Side-chain changes in a minibinder against a Eubacteriales transglutaminase-like domain-containing protein

The starting design is an 84-residue minibinder that lays its first and third helices against a largely helical face of a transglutaminase-like domain-containing protein from Eubacteriales. All structures and binding effects here are computed, not measured.

Target sequence: MEIKEAIEQCEKSGLEGIELIEYAQRLVNSNMKYSYTNSFDFPLRAFQKGRGYCWQQASALNYILRKLGFESKLVYSTKNIIPEGEYNGVIVKEHISGHVWCKVHYGGMEKDVCPRNVNNRFGKVHFKTVSKVRSWNIFICFFSYWGSAAVNSKRFKELKKIKKFMINAKE

Starting binder: MEIDKDEADEANYKMEELMSEIMALVQKSKKNENKENFDKEKAKSKILSAAKELAEFVKKNSKYFSDKTKELTGRFLIIMKSLL

In silico complex, binder last:
């Protein structure tokens, strides 16, 4: 499904407010399987392919909500308790991981909205955040890639060069 | 100066799209670099073309981006070029 088609379905639903936010959340959840196989695909392309991980799913939802006129932004935290759940037919035990989701302002409230679990609602998410919540941006995606590579590969040497270069440019 | 919020959003989404394309091309090139039919020079050319497109987009639309975003984009491009 193209992202434009998803927006049109939301507009034609006749829903408004919180009901429309939750409709969009379920639409993203039903359209996308959780996957790391295309981790650098632009979120709208990942939506079209029907697979993506937390950043791509949350970004697709954020895009839809903003096009519908809602005040929504992407947020990130490095430590979240993710309960046991099923992903692509595989049971994944409770674990701690980084996660990306939406903060949506509506009705004088700002609430968490996340497309990852079908049972999520406006202000109800399946995970518990246990570290600082920050604004998400594409450069965090870049650091996450290099951080993962550094721990488990020969890329540790390249990461050191990039870190040194970035430190020198901060001034 | 007044910045249209929708125009700023679209500019940021386009910048993110262009950056994502570069990263996806680099990742694909790395996965395929040892395969028999892998054309290394074609892959490099695609990455450089995408990098040029990002640089031109940010320059042309600079009013939508903070000085910090422009700096980080420039550093991203330098790093990508150094990996080729």
């Amino acid at each position: 499904m193209e992202i434009k088609e998803a927006i049109e379905q939301c507009e034609k639903s006749g829903l408004e407010g919180i009901e429309l936010i939750e409709y969009a959340q379920r639409l993203v959840n039903s359209n996308m399987k959780y996957s790391y196989t295309n981790s650098f695909d632009f979120p709208l392309r990942a939506f079209q392919k029907g697979r993506g991980y937390c950043w791509q799913q949350a970004s697709a939802l954020n895009y839809i909500l903003r096009k519908l006129g809602f005040e929504s932004k992407l947020v990130y935290s490095t430590k979240n308790i993710i309960p046991e759940g099923e992903y692509n037919g595989v049971i994944v035990k409770e674990h701690i991981s980084g996660h990306v989701w939406c903060k949506v302002h509506y009705g004088g409230m700002e609430k968490d909205v996340c497309p990852r679990n079908v049972n999520n609602r406006f202000g109800k998410v399946h995970f518990k955040t246990v570290s600082k919540v920050r604004s998400w941006n594409i450069f965090i995606c870049f650091f996450s890639y290099w951080g993962s590579a550094a721990v488990n590969s020969k890329r540790f040497k390249e990461l050191k060069k990039i870190k040194k270069f970035m430190i020198n440019a901060k001034e | 100066m007044e910045i249209d919020k929708d125009e700023a959003d679209e500019a940021n989404y386009k910048m993110e799209e262009l950056m994502s394309e570069i990263m996806a091309l680099v990742q694909k090139s790395k996965k395929n670099e040892n395969k028999e039919n892998f054309d290394k020079e074609k892959a490099k050319s695609k990455i450089l073309s995408a990098a040029k497109e990002l640089a031109e987009f940010v320059k042309k639309n600079s009013k939508y981006f903070s000085d910090k975003t422009k700096e980080l984009t420039g550093r991203f491009l330098i790093i990508m070029k150094s990996l080729l």

Helix 1 runs from salt bridges with target R66 and K67, past target F42 and I138, to target F40. Helix 3 covers a hydrophobic patch that includes target F139, F142 and W146. Each variant is made from the template, the best design so far, and all changes are to the binder.

The first variant combines S20→K and R75→S. S20 rests against target F42, and R75 hydrogen-bonds to the backbone of target M166. Predicted affinity, set against the template, comes out far behind. No reliable pose emerges, so contacts cannot explain the loss, though lysine may be too long for position 20.

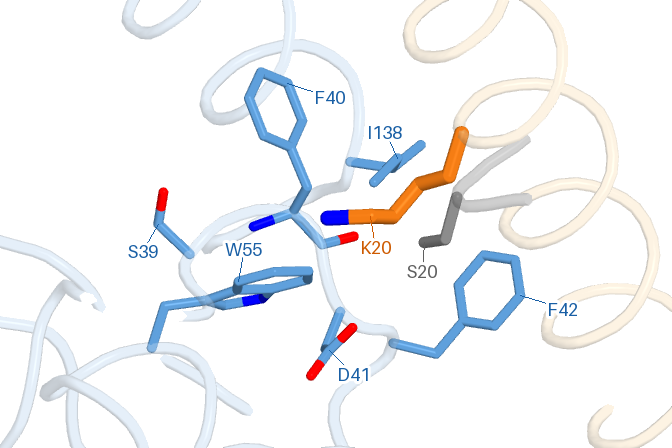
S20→K near target F40, F42 and W55, with the old side chain gray, the new one orange and target residues blue. In every panel, a dashed line is a polar contact in that particular model; the description keeps to bonds found in a majority of the models.

R75→L alone replaces the helix 3 arginine that reaches target M166. With leucine present, the binder's hold is expected to stay about the same. L75 and its binder neighbor L72 both meet target F143, perhaps offsetting the lost hydrogen bond. The change is not kept.

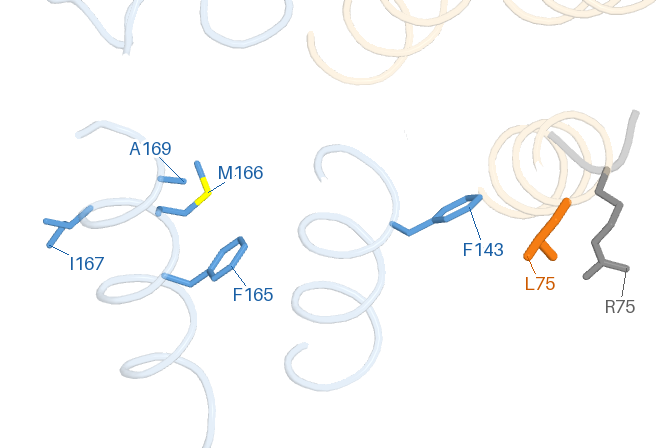
R75→L beside target F143, F165 and M166.

E17→K reverses the charge of a helix 1 residue lying on target F42. Judged against the template, the modelled hold is neither firmer nor looser, and E17 stays. Lysine lies on the same ring, suggesting that this contact uses the aliphatic stem both residues share.

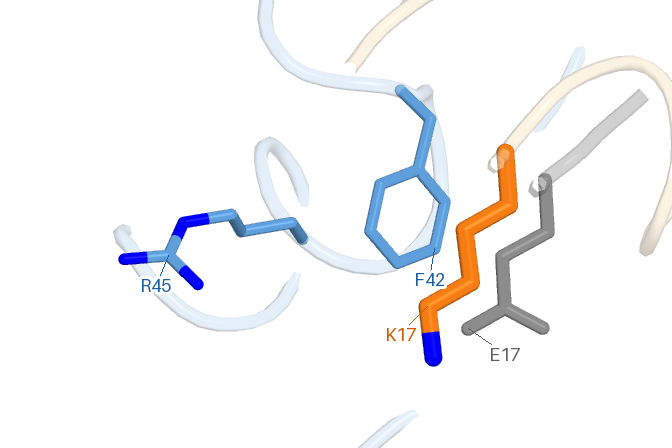
E17→K beside target F42 and R45.

D9→E and E10→Q alter the salt-bridge partners of target R66 and K67, while L83→I alters a contact with target W146. Together they yield a binder predicted to match the template, which is retained. E9 and I83 preserve their contacts, whereas Q10 has no stable partner, so the bridge to target K67 appears dispensable here.

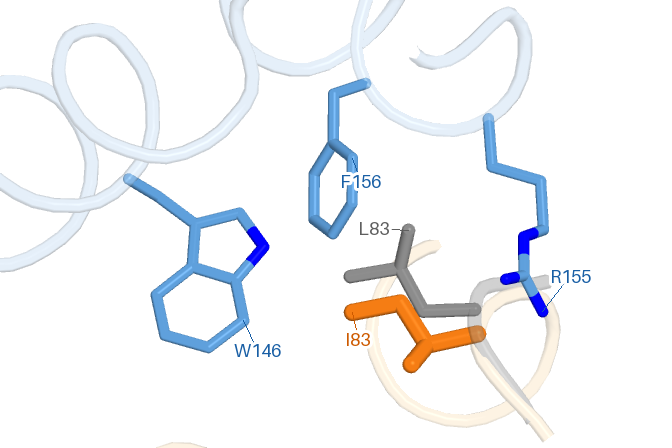
L83→I near target W146 and F156, with the old binder laid onto the new pose.

Q27→H and L72→K replace residues touching target F40 and F139, respectively. This variant's computed affinity comes out ahead, and it becomes the template. H27 keeps target F40 and adds packing and a hydrogen bond with target Y145, while K72 still lies along target F139. A ring that can both pack and hydrogen-bond plausibly suits this aromatic site, but neither change is tested alone.

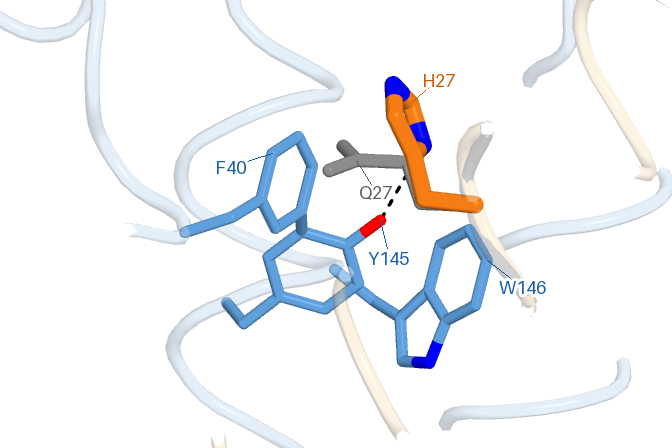
Q27→H near target F40, Y145 and W146, with the old binder laid onto the new pose.

E16→M replaces a helix 1 glutamate that leans on target I138. Provided methionine is present, the hold is predicted to tighten greatly, and the change is carried forward. M16 nestles among target F42, P43, W55, S59 and I138, a mostly nonpolar pocket that probably accepts a flexible thioether more readily than a charge. The pose also shifts: binder Y13 gains target L44 and a hydrogen bond to the target S59 backbone, while binder H27 loses its packing against target Y145.

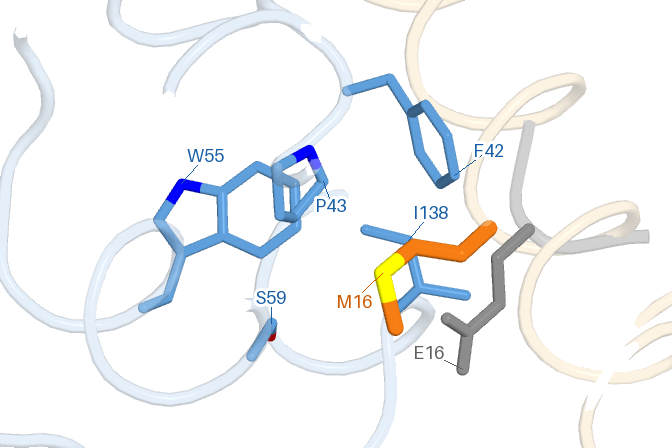
E16→M among target F42, P43, W55, S59 and I138.

Y13→D, M15→I and A24→F come together. Y13 sits among target F42, L44, S59 and Y63 and hydrogen-bonds to target N62 and nearby backbone; M15 touches target F139, and A24 grazes target F40. Against the template, the predicted hold is far looser. The variant cannot be placed with confidence. Trading a well-embedded ring for a short carboxylate is a likely cause, although the other changes may contribute.

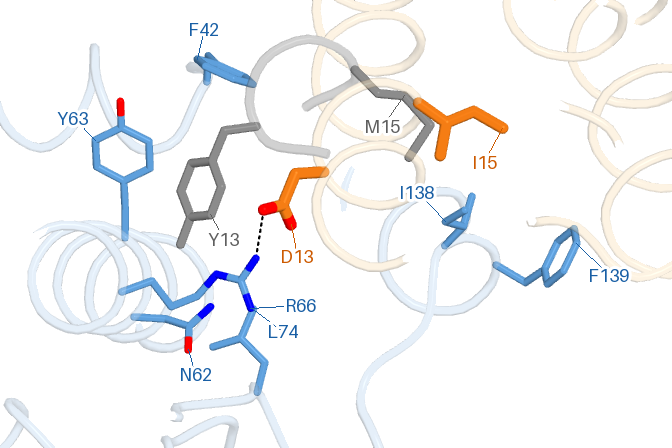
Y13→D and M15→I near target F42, N62, Y63 and F139.

M15→L, applied by itself to that contact with target F139, yields a binder computed to be equivalent to the template, and is not adopted. Leucine only brushes the ring, which suggests that close packing here adds little.

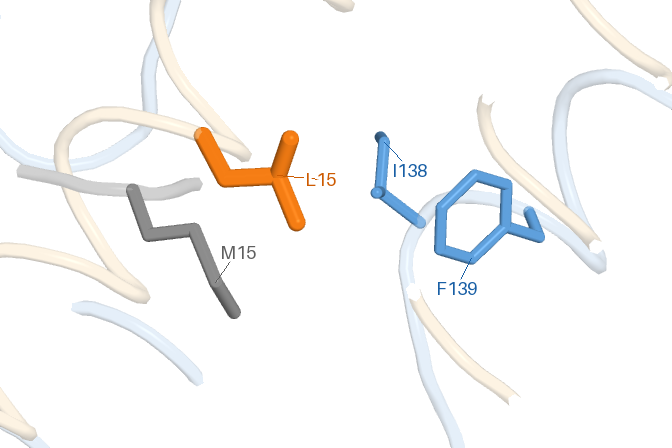
M15→L beside target I138 and F139.

The next variant carries K5→R, K30→E and F76→A. K5 has no consistent partner, K30 skims target Y145 and A149, and F76 presses on target F142. Predicted affinity comes out ahead, and all three enter the template. R5 hydrogen-bonds to the backbone of target R66 and F70, despite the former's like charge. E30 hydrogen-bonds to target W146, which binder M23 now also reaches. A76 fits against target F139, F142 and F143, perhaps because a methyl group lets helix 3 settle closer. The gain cannot be assigned to any one change.

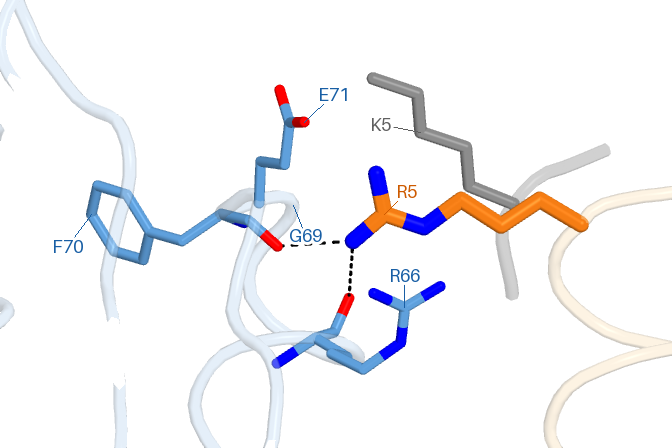
K5→R near target R66, F70 and E71.

S20→V, M23→F and E33→I follow. S20 touches target F42 and hydrogen-bonds to its backbone, M23 lies among target F40, I138, C141, F142 and W146, and E33 makes no lasting contact. With these changes, the hold is expected to loosen, so the template stands. V20 meets target F40, D41 and W55 but lacks the hydrogen bond, binder F23 and E30 lose target W146, and I33 remains unengaged. Extra bulk at 20 and 23 may unseat the helix.

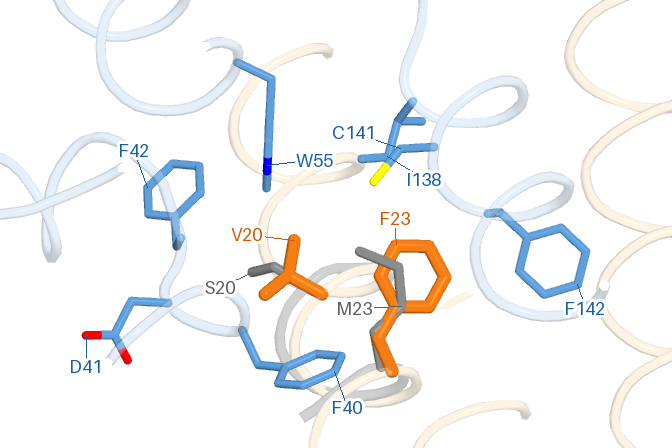
M23→F and S20→V near target F40, F42, W55 and F142.

E17→I and T69→M replace a glutamate that lies on target F42 and now pairs with target R45, and a threonine at the fringe of target F139. Judged against the template, the modelled hold is much looser, with no dependable pose. Isoleucine cannot form the salt bridge, but lysine was tolerated here in the starting design, so β-branching at 17 or crowding at 69 may matter as well.

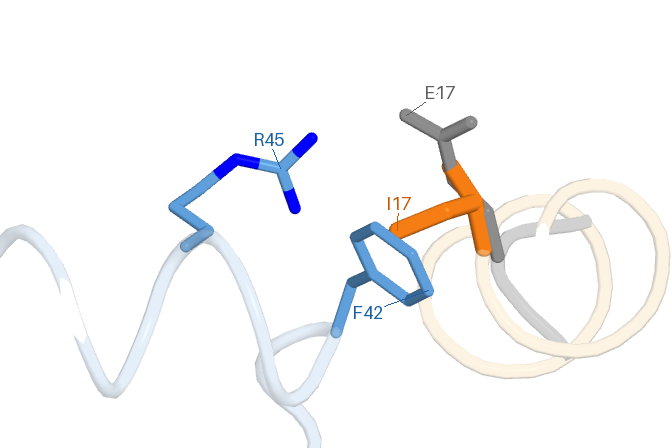
E17→I beside target F42 and R45, with the variant laid onto the earlier design's pose.

K72→S and I78→L alter helix 3, where K72 spans target F139 and F143 and I78 meets target I162. They yield a binder predicted to be on a par with the template, and are set aside. S72 retains only target F139, L78 disengages, and binder R5 gains a salt bridge to target E71. Either the lost contacts are minor or the bridge compensates.

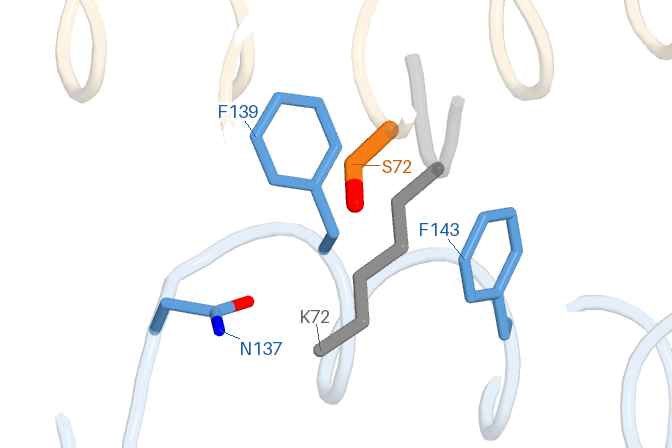
K72→S near target N137, F139 and F143.

S20→R and L83→E put charges where serine bonds to the target F42 backbone and leucine rests on target W146 and F156. Computed affinity falls far behind the template's. No trustworthy pose is available to show why; arginine may not fit, and glutamate is probably a poor partner for these aromatic faces.

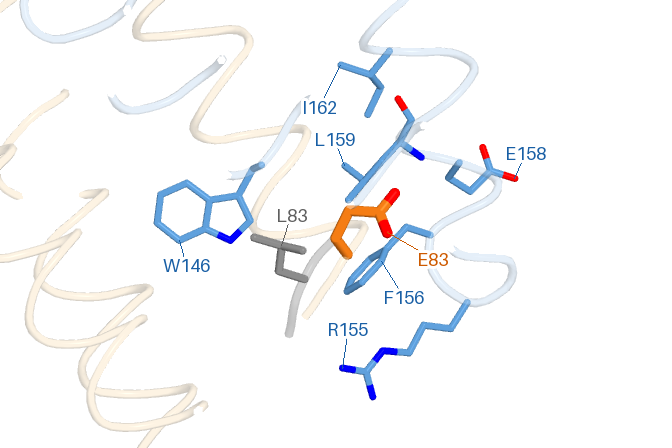
L83→E near target W146, F156 and E158, with the variant laid onto the earlier design's pose.

R5→W and T73→I replace the arginine bonded to the backbone of target R66 and F70, and a threonine against target F139. With both present, the hold is predicted to loosen sharply. The binder's placement is uncertain, so lost hydrogen bonds at 5 and added bulk at 73 are only possible explanations.

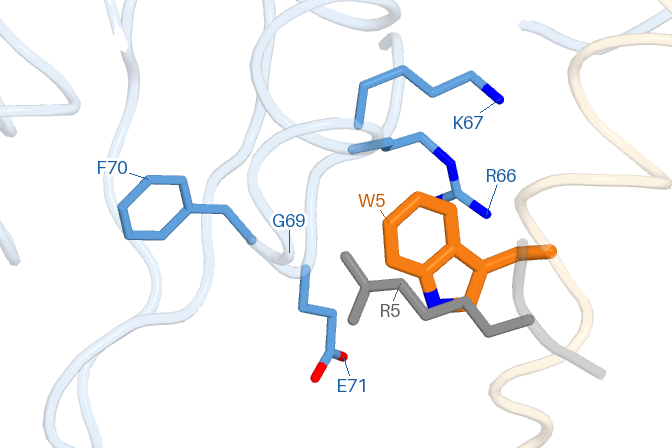
R5→W near target R66, F70 and E71.

S20→Q alone lengthens the residue bonded to the target F42 backbone. Against the template, the computed hold is far looser, and serine stays. Q20 instead bonds to the backbone of target S39 and F40 and contacts target F40 and W55. Although new packing appears elsewhere, binder M16 loses target S59, and binder M23 and E30 lose target W146. A larger residue seems to displace helix 1, consistent with the losses in the variants carrying lysine, valine or arginine here.

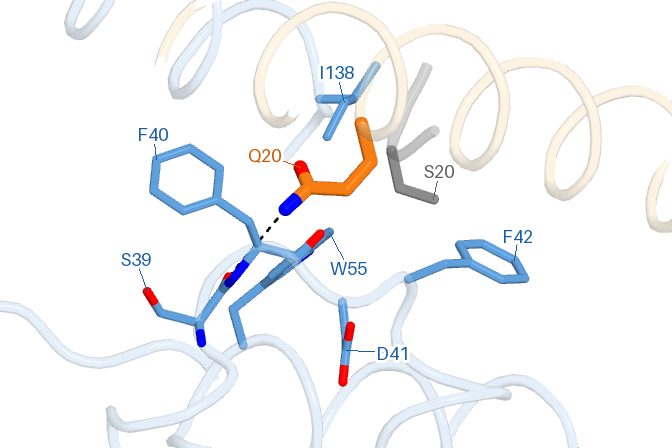
S20→Q near target S39, F40, F42 and W55.

The best design carries K5→R, E16→M, Q27→H, K30→E, L72→K and F76→A. Its interface is confidently modelled, and it is predicted to bind far better than the starting design.

Final binder: MEIDRDEADEANYKMMELMSEIMALVHKSEKNENKENFDKEKAKSKILSAAKELAEFVKKNSKYFSDKTKEKTGRALIIMKSLL

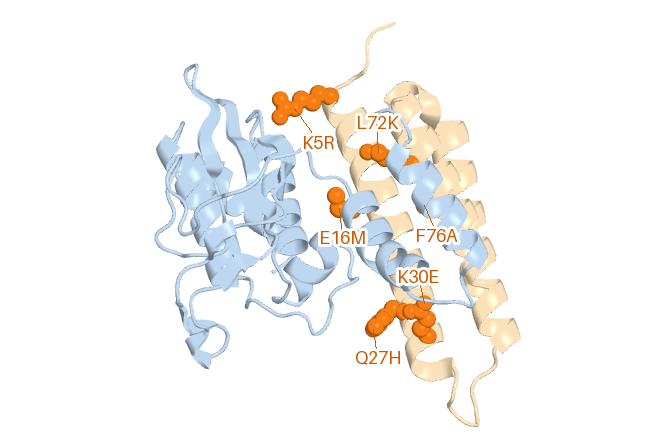
The final complex, with the target pale blue, the binder pale orange and side chains that differ from the start as orange spheres.

The predictions favor a binder whose first helix surrounds target F42 and I138, with tyrosine at 13, a small hydrogen-bonding serine at 20, and flexible nonpolar methionines at 16, 19 and 23. Single changes support M16 and S20 most directly. On evidence from combined changes, they also favor polar residues at the flanks (R5, H27 and E30), and a small A76 and a nonpolar residue at 83 against the target's aromatic patch. Positions 9, 10, 15, 72, 75 and 78 tolerate some substitution. The predictions argue against a larger residue at 20 or a carboxylate at 16 and, less certainly, against acids at 13 or 83, aromatic bulk at 5 or 23, and isoleucine at 17 paired with methionine at 69.